Substitutions in a nanobody designed against a DUF6303 family protein

The target is a DUF6303 family protein, or possibly one domain of it. The binding site consists mostly of β-strands, with adjoining loops and a short helical stretch. The binder is a 126-residue nanobody, numbered sequentially rather than by an antibody scheme. All structures and binding effects come from computation, not experiment.

Target sequence: MTTYRVVLAQGPRGNWRLFVALPGRVADWPTEEFAGTAIPSVSARAAALGRLGYRLAAGAFWGWDEDSDTAGGVILLAGAEVQPA

Starting nanobody: QVQLQESGGGLVQAGGSLRLSCAASGGISSNYVVAWFRQAPGKAREFAAGIFWLAGATDYEDSVKGRFTISRDNAKNTMYLQMNSLKPEDTAVYYCAAGHPYLARDWGNPEYWDYWGKGTQVTVSS

Predicted structure:
């Protein structure tokens, strides 16, 4: 079964975007936007993935990472493996 | 503070090849999207190629697809652009840039990128 990488990324205003990285043009990647600044729950991410036609691969889990913005603040992101639903 | 420095530019005959390097220093995570933009004389700065290391994805502007290959060496904290089959139309100042992964669908817009190199000139003679 082919799996793909999902990324949940914190935006510059603290908002969240989820996208599935596919071969081809980045502009065509399936993408969901989340309202508000709260970290989307695991169930909210699963629901967003479902709307895009994906689900977590068996045994997959979300791995978190952090980064620095230009002002020295923290930017959060997470990734997981997904497959077509 | 992230600093990006390009190298490898120069004069080359049409049909030739060049390899550009972009060395990164400072506090940017390797998780950022890194890319090459180019600006031809009298034209806007345009996306050429990008790589999102964490997702393993690359993207190329149509005019360079098949001729240019972007890559990254994590151990050296350096991004590369291999440019083959060069044409006079590829003449431009080439800039490396680094931006937030959130921007993935928007990487063609230079205004959304956080860090920029100073540029390196590539000139392709006919």
């Amino acid at each position: 079964m082919t799996t793909y990488r999902v990324v949940l990324a914190q935006g510059p205003r603290g908002n969240w975007r989820l996208f599935v990285a596919l071969p081809g043009r980045v502009a065509d990647w399936p993408t969901e936007e989340f309202a508000g600044t709260a970290i989307p729950s695991v169930s909210a991410r699963a629901a967003a993935l479902g709307r895009l036609g994906y689900r977590l691969a068996a045994g997959a889990f979300w791995g978190w990472d952090e980064d620095s913005d230009t002002a020295g603040g923290v930017i959060l992101l997470a990734g997981a493996e997904v497959q077509p639903a | 503070q992230v600093q990006l420095q390009e190298s490898g530019g120069g004069l080359v005959q049409a049909g030739g090849s060049l390899r550009l390097s972009c060395a990164a220093s400072g506090g940017i995570s390797s998780n950022y999207v890194v890319a090459w933009f180019r600006q031809a004389p009298g034209k806007a700065r345009e996306f050429a190629a990008g790589i999102f290391w964490l997702a393993g994805a690359t993207d190329y502007e149509d005019s360079v697809k098949g001729r240019f290959t972007i890559s990254r060496d994590n151990a050296k904290n350096t991004m590369y652009l291999q440019m083959n089959s060069l044409k006079p139309e590829d003449t431009a100042v080439y800039y490396c840039a680094a931006g937030h992964p959130y921007l993935a669908r928007d990487w063609g817009n230079p205004e959304y990128w956080d860090y920029w190199g100073k540029g390196t000139q590539v000139t392709v003679s006919s």

In the starting model, CDR1 meets target D65, D67, S68 and L77. CDR2 covers a hydrophobic patch formed by target V7, F19 and W29, and CDR3 lies along target A9 to P12 and R17. This design is the first parent sequence, and each variant is compared with the parent current at the time. Below, substitutions are always in the nanobody, and target residues are marked as such.

The combination N31M, A55D, H100I and L103Q has much lower predicted affinity. No reliable complex is modelled, so only the parent's contacts can be read. There, N31 hydrogen-bonds to target D65 and H100 to the backbone of target Q10, bonds that methionine and isoleucine cannot replace. A55 and L103 are peripheral, and no single change can be blamed.

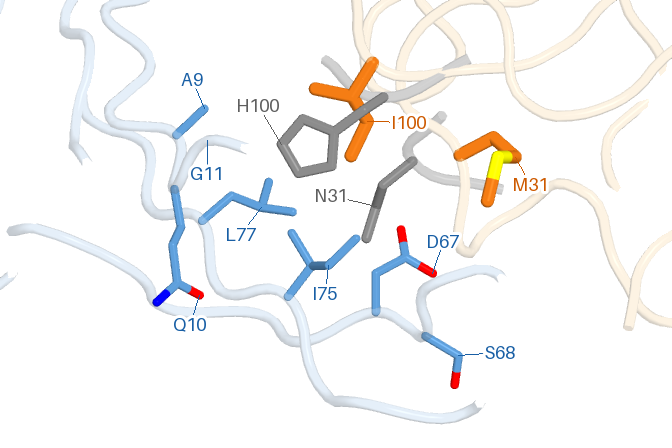
H100I and N31M laid onto the parent's pose near target Q10, I75 and L77, with old side chains gray, new ones orange and target residues blue. In every panel, a dashed line is a polar contact in that particular model; the text follows the consensus of the predictions, so the two can differ.

Y32D is predicted to be harmless, though no improvement. Y32 rests against target D67 and bonds to the target S68 backbone, whereas aspartate makes no lasting contact. The pose shifts, and new hydrogen bonds from S29 to target D65 and from S30 and N31 to target R5 may offset the losses. The parent is retained.

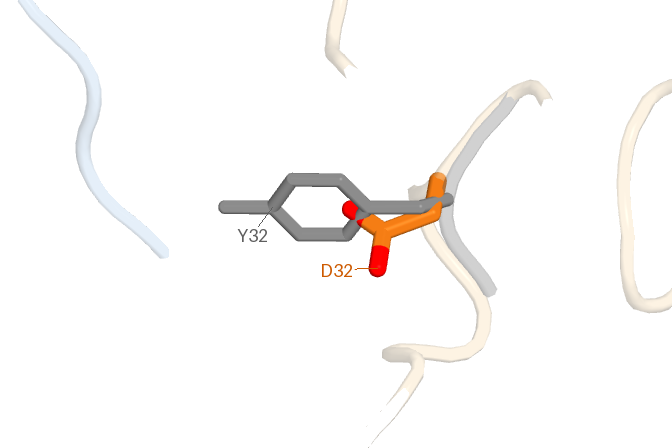
Y32D, with the old binder laid onto the new pose and no target residue close enough to draw.

With R105N and D106F, the nanobody is expected to be a weaker binder. In the parent, R105 bonds to the target A27 backbone and D106 forms a salt bridge with target R17. Phenylalanine cannot pair with that charge, which may contribute, but the variant's placement is too uncertain to confirm it.

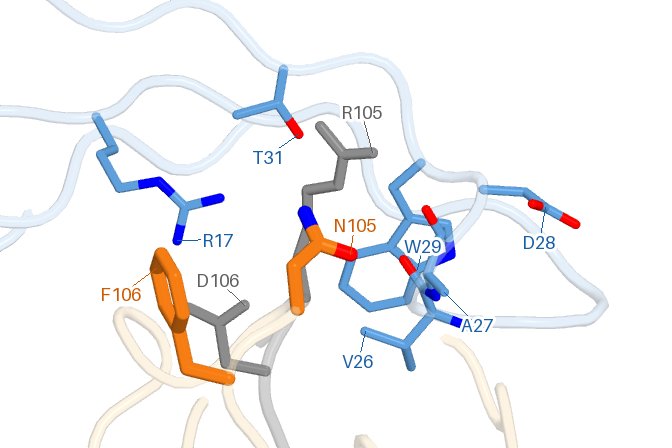
R105N and D106F near target R17, A27 and T31.

F52N with A55G is predicted to be harmful. F52 in CDR2 fills the patch of target V7, F19 and W29, while A55 only grazes target R5 and A21. No dependable pose emerges, but a small polar amide is plausibly a poor cover for this oily surface.

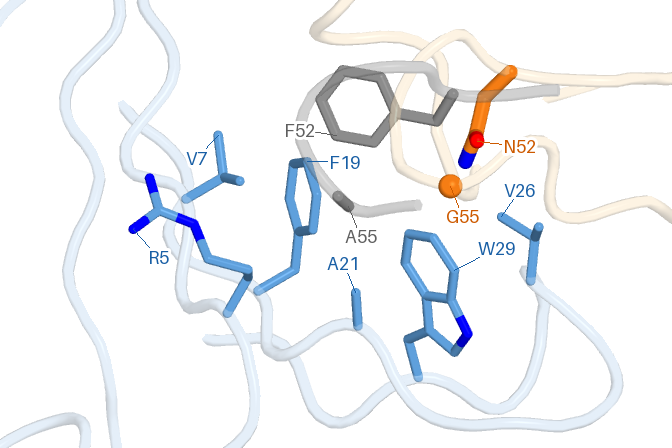
F52N and A55G near target V7, F19, A21 and W29.

Predicted affinity is lower for I28R with D106R. I28 has no stable contact to lose, but D106R turns the salt-bridge partner of target R17 into a like charge. Repulsion is a reasonable guess, although the model gives no trustworthy complex.

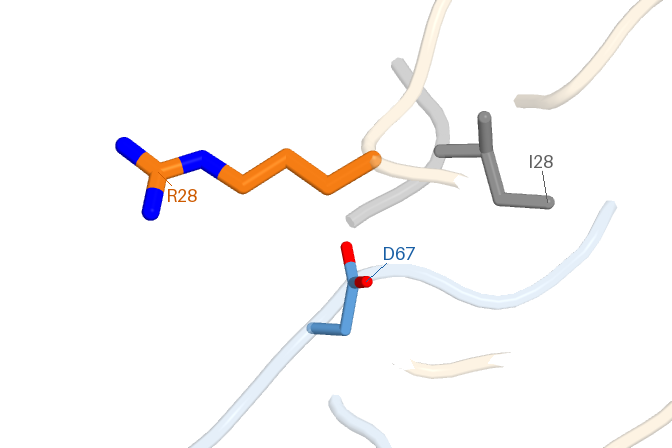
I28R near target D67.

A variant carrying F52N, A55G, T58A and E111D is far less likely to bind, by the model, and has no settled pose. It again strips the aromatic ring from the hydrophobic patch. T58 only brushes target G24 and E111 has no consistent partner, so contacts do not explain why it fares worse than F52N and A55G alone.

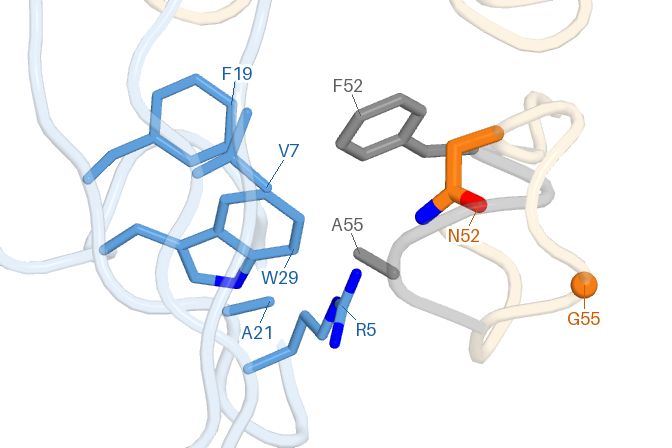
F52N and A55G laid onto the parent's pose near target V7, F19 and W29.

P101L alone lowers predicted affinity. This CDR3 proline sits at the edge of contact with target A9 and F19. The leucine variant cannot be placed reliably, and the larger side chain may crowd the space or reshape the loop.

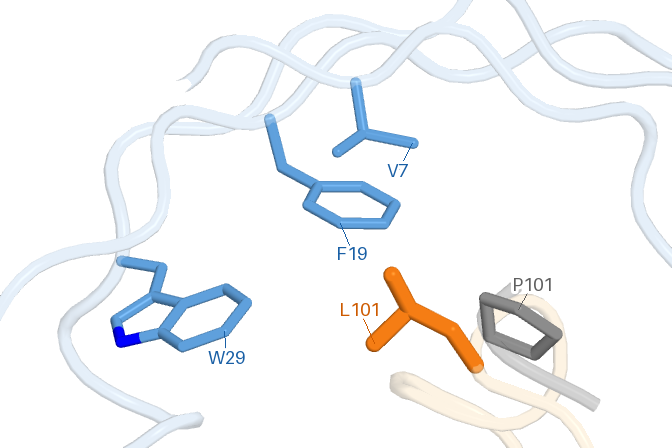
P101L near target V7, F19 and W29.

S29K together with A55E is expected to give a weaker binder. S29 hydrogen-bonds to target D67, and A55 lies near target R5. Both new charges look complementary to these neighbours, yet no convincing complex forms, so charge matching alone appears insufficient.

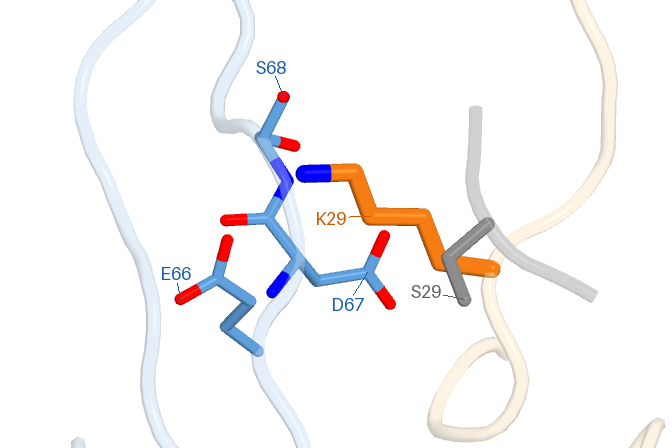
S29K laid onto the parent's pose near target E66, D67 and S68.

R105I with D114W leaves predicted affinity about the same. I105 trades the bond to the target A27 backbone for packing against target R17, V26, W29 and T31. W114 reaches target D69, T70 and I75, where aspartate only skimmed T70. The added contact brings no net gain, and the parent stands.

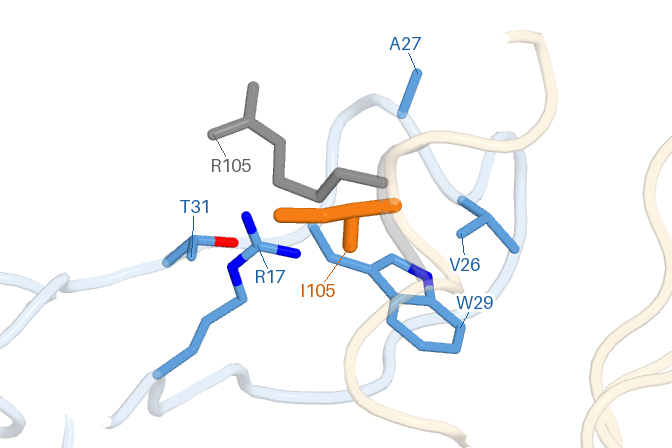
R105I near target R17, V26, W29 and T31.

The pair F52R and A55G is predicted to be very harmful. No credible pose results. Arginine would bring a charge onto target V7, F19 and W29, and since A55G is shared with the earlier F52N pair, it appears even less suitable here than asparagine.

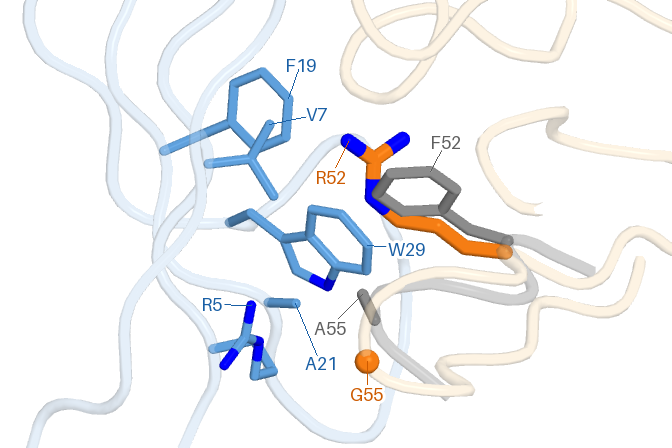
F52R and A55G near target V7, F19 and W29.

G27Q, F52Y, A55N and D106L together make the nanobody less likely to bind, by the model. Tyrosine keeps a ring for the hydrophobic patch but adds a hydroxyl, and leucine cannot form the salt bridge to target R17. G27 and A55 have little or no contact in the parent. Without a reliable complex, these effects cannot be separated.

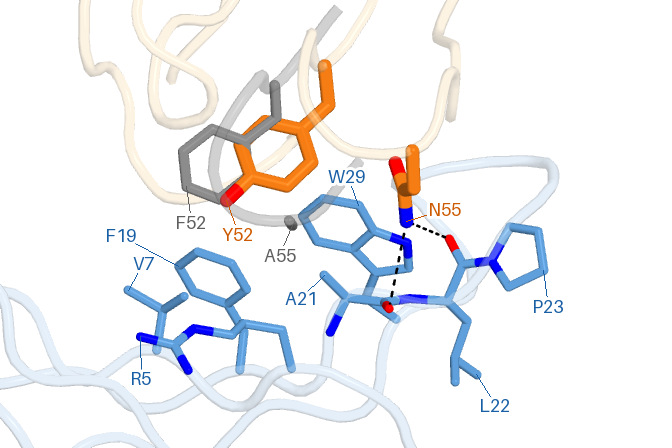
F52Y and A55N near target V7, F19, A21 and W29.

For I28D, A55E, Y102W and R105M, predicted affinity is lower. Y102 lies along target A9 to P12 and hydrogen-bonds to target N15 and, through its backbone, R17. Tryptophan is bulkier and lacks the hydroxyl, so it may disturb this fit, but the pose is unresolved and the other changes could also contribute.

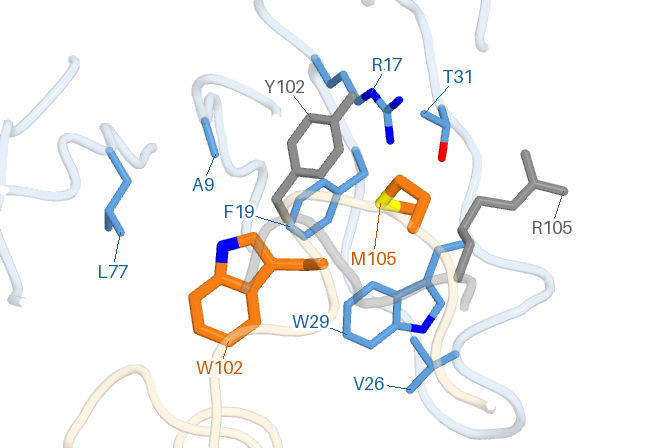
Y102W and R105M near target A9, R17, V26 and W29.

A57V with P101A is predicted to be helpful. V57 keeps alanine's contact with target W29 and extends to target A21, while A101 stays marginal, near target V7 and F19. Nearby, F52 exchanges target F19 for A21, and W107 gains target W29. Modestly fuller hydrophobic packing may explain the result, though neither substitution is tested alone. This variant becomes the parent sequence.

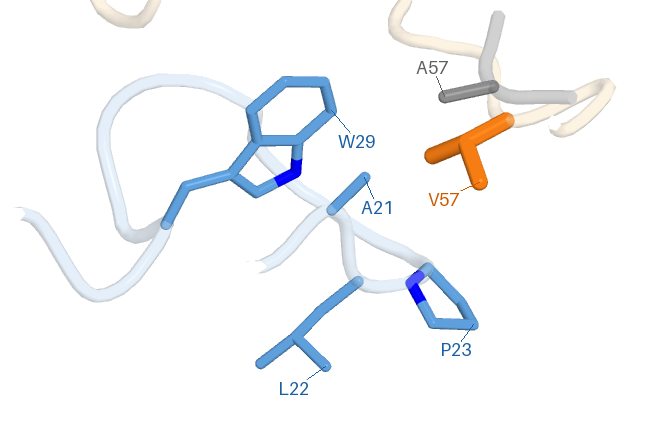
A57V near target A21, P23 and W29.

S29A plus A104L is expected to be a much weaker binder. A29 still touches target D67 but cannot hydrogen-bond to it. L104 adds target V26 to its contacts with target F19 and W29, but loses the backbone bond that A104 makes to target R17. R105 also loses its hold on target A27, suggesting that leucine displaces CDR3 in this pose.

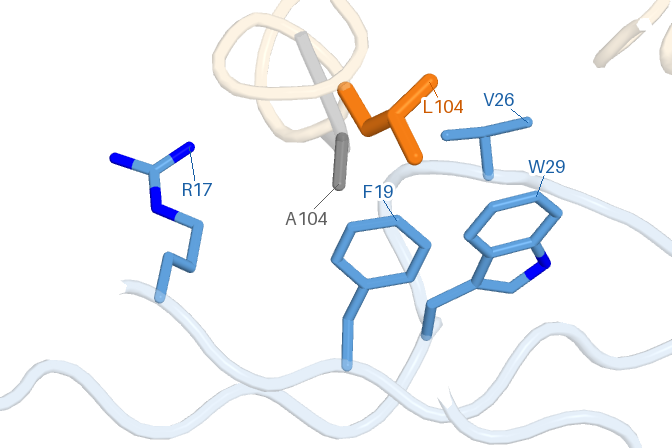
A104L near target R17, F19, V26 and W29.

Combining S29K, V57W, H100T and A101I gives far lower predicted affinity and no dependable complex. In this parent, S29 and H100 both hydrogen-bond to target D67, and both are replaced. Tryptophan and isoleucine may also be too large for the spaces beside target W29 and F19.

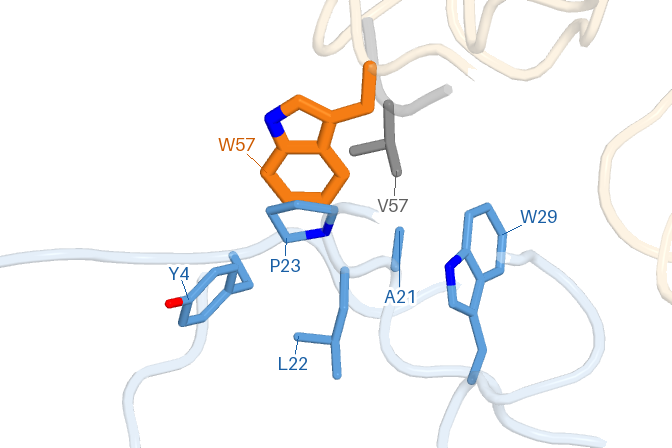
V57W near target A21, P23 and W29.

S29A by itself is predicted to be harmful. The hydrogen bond to target D67 gives way to a glancing contact, a likely cost in this arrangement of CDR1. The drop is smaller than with A104L included, so leucine appears to add its own penalty on this parent.

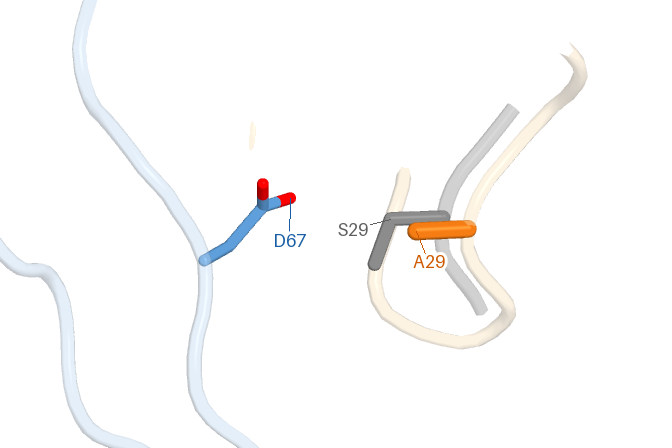
S29A near target D67.

The Y32N variant is less likely to bind, by the model. Both tyrosine and asparagine only graze target D67 here, so local contacts do not explain the result. Elsewhere, F52 moves from target A21 back to F19, and D62 loses a salt bridge with target R25.

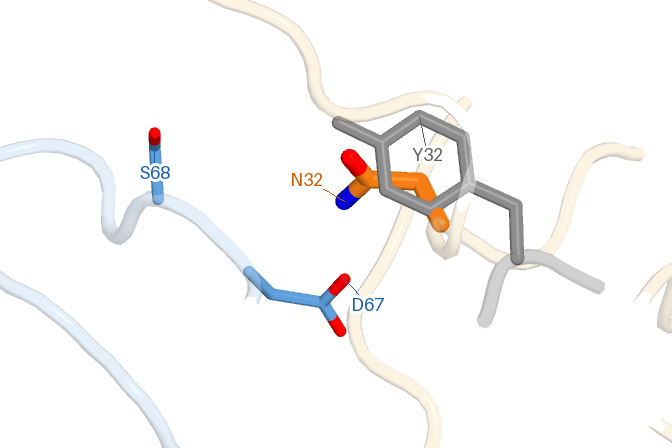
Y32N near target D67 and S68.

With N31F, predicted affinity is higher. Asparagine touches only target L77, whereas the ring spreads over target V7, D65, L77, A78 and G79. Covering this largely nonpolar strand surface apparently outweighs the loss of the S29 bond to target D67. The variant becomes the parent sequence.

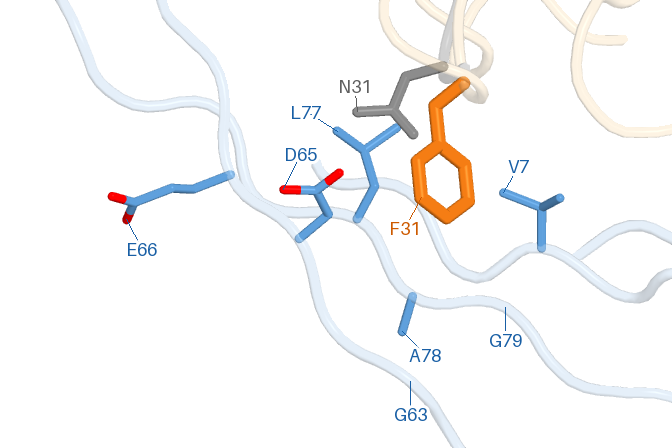
N31F near target V7, D65, L77, A78 and G79.

S29A, F31N, Y32N and A104L together are expected to give a stronger binder, and all are kept. The pose shifts. N31 gives up the surface that phenylalanine covered, instead contacting target D67 and bonding to the target S68 backbone. N32 hydrogen-bonds to target D65 and D67, where tyrosine reached only D67, and also touches target L77. A29 leaves the interface, L104 sits against target V26 rather than F19, and L54 takes up target L77 and A78. S29A, Y32N and A104L all featured in earlier predicted losses, so their value seems to depend on the combination and its new pose.

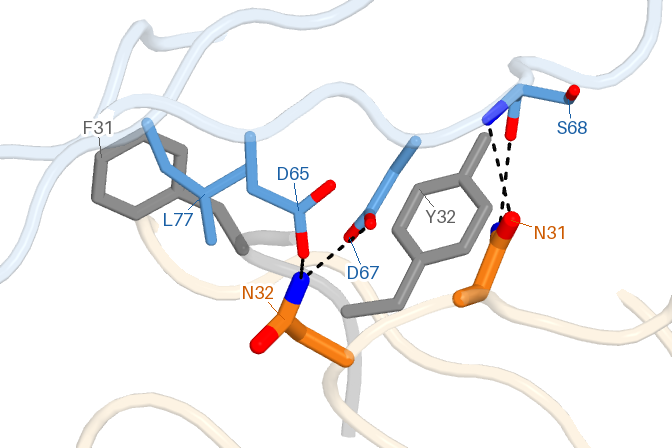
F31N and Y32N near target D65, D67, S68 and L77, with the old binder laid onto the new pose.

This last variant is the best overall, with much higher predicted affinity than the starting design and a confidently modelled interface. It differs from the start by S29A, Y32N, A57V, P101A and A104L.

Final nanobody: QVQLQESGGGLVQAGGSLRLSCAASGGIASNNVVAWFRQAPGKAREFAAGIFWLAGVTDYEDSVKGRFTISRDNAKNTMYLQMNSLKPEDTAVYYCAAGHAYLLRDWGNPEYWDYWGKGTQVTVSS

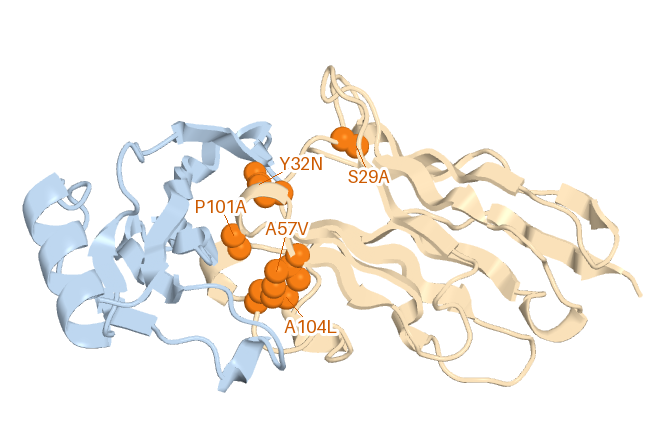
The final complex, with the target pale blue, the binder pale orange and side chains that differ from the start as orange spheres.

The predictions favor hydrophobic cover for target V7, F19 and W29, supplied by F52 with the modestly sized V57 beside it. They favor keeping Y102 along target A9 to R17, with H100 next to target I75 and a small residue at nanobody position 101. Target D65, D67 and S68 suit hydrogen-bonding partners, finally N31 and N32, with framework K76 forming a salt bridge to target D65. Target L77 and A78 suit a nonpolar partner, either F31 or, after the shift, L54.

The predictions disfavor polar or charged replacements for F52 and bulky residues at nanobody positions 57 and 101, although most of this evidence comes from combined substitutions. Every variant that replaces D106 also loses predicted affinity, though its salt bridge is absent from the final model. At nanobody positions 29, 31, 32 and 104, the favored side chain depends on the pose, so these are best evaluated together.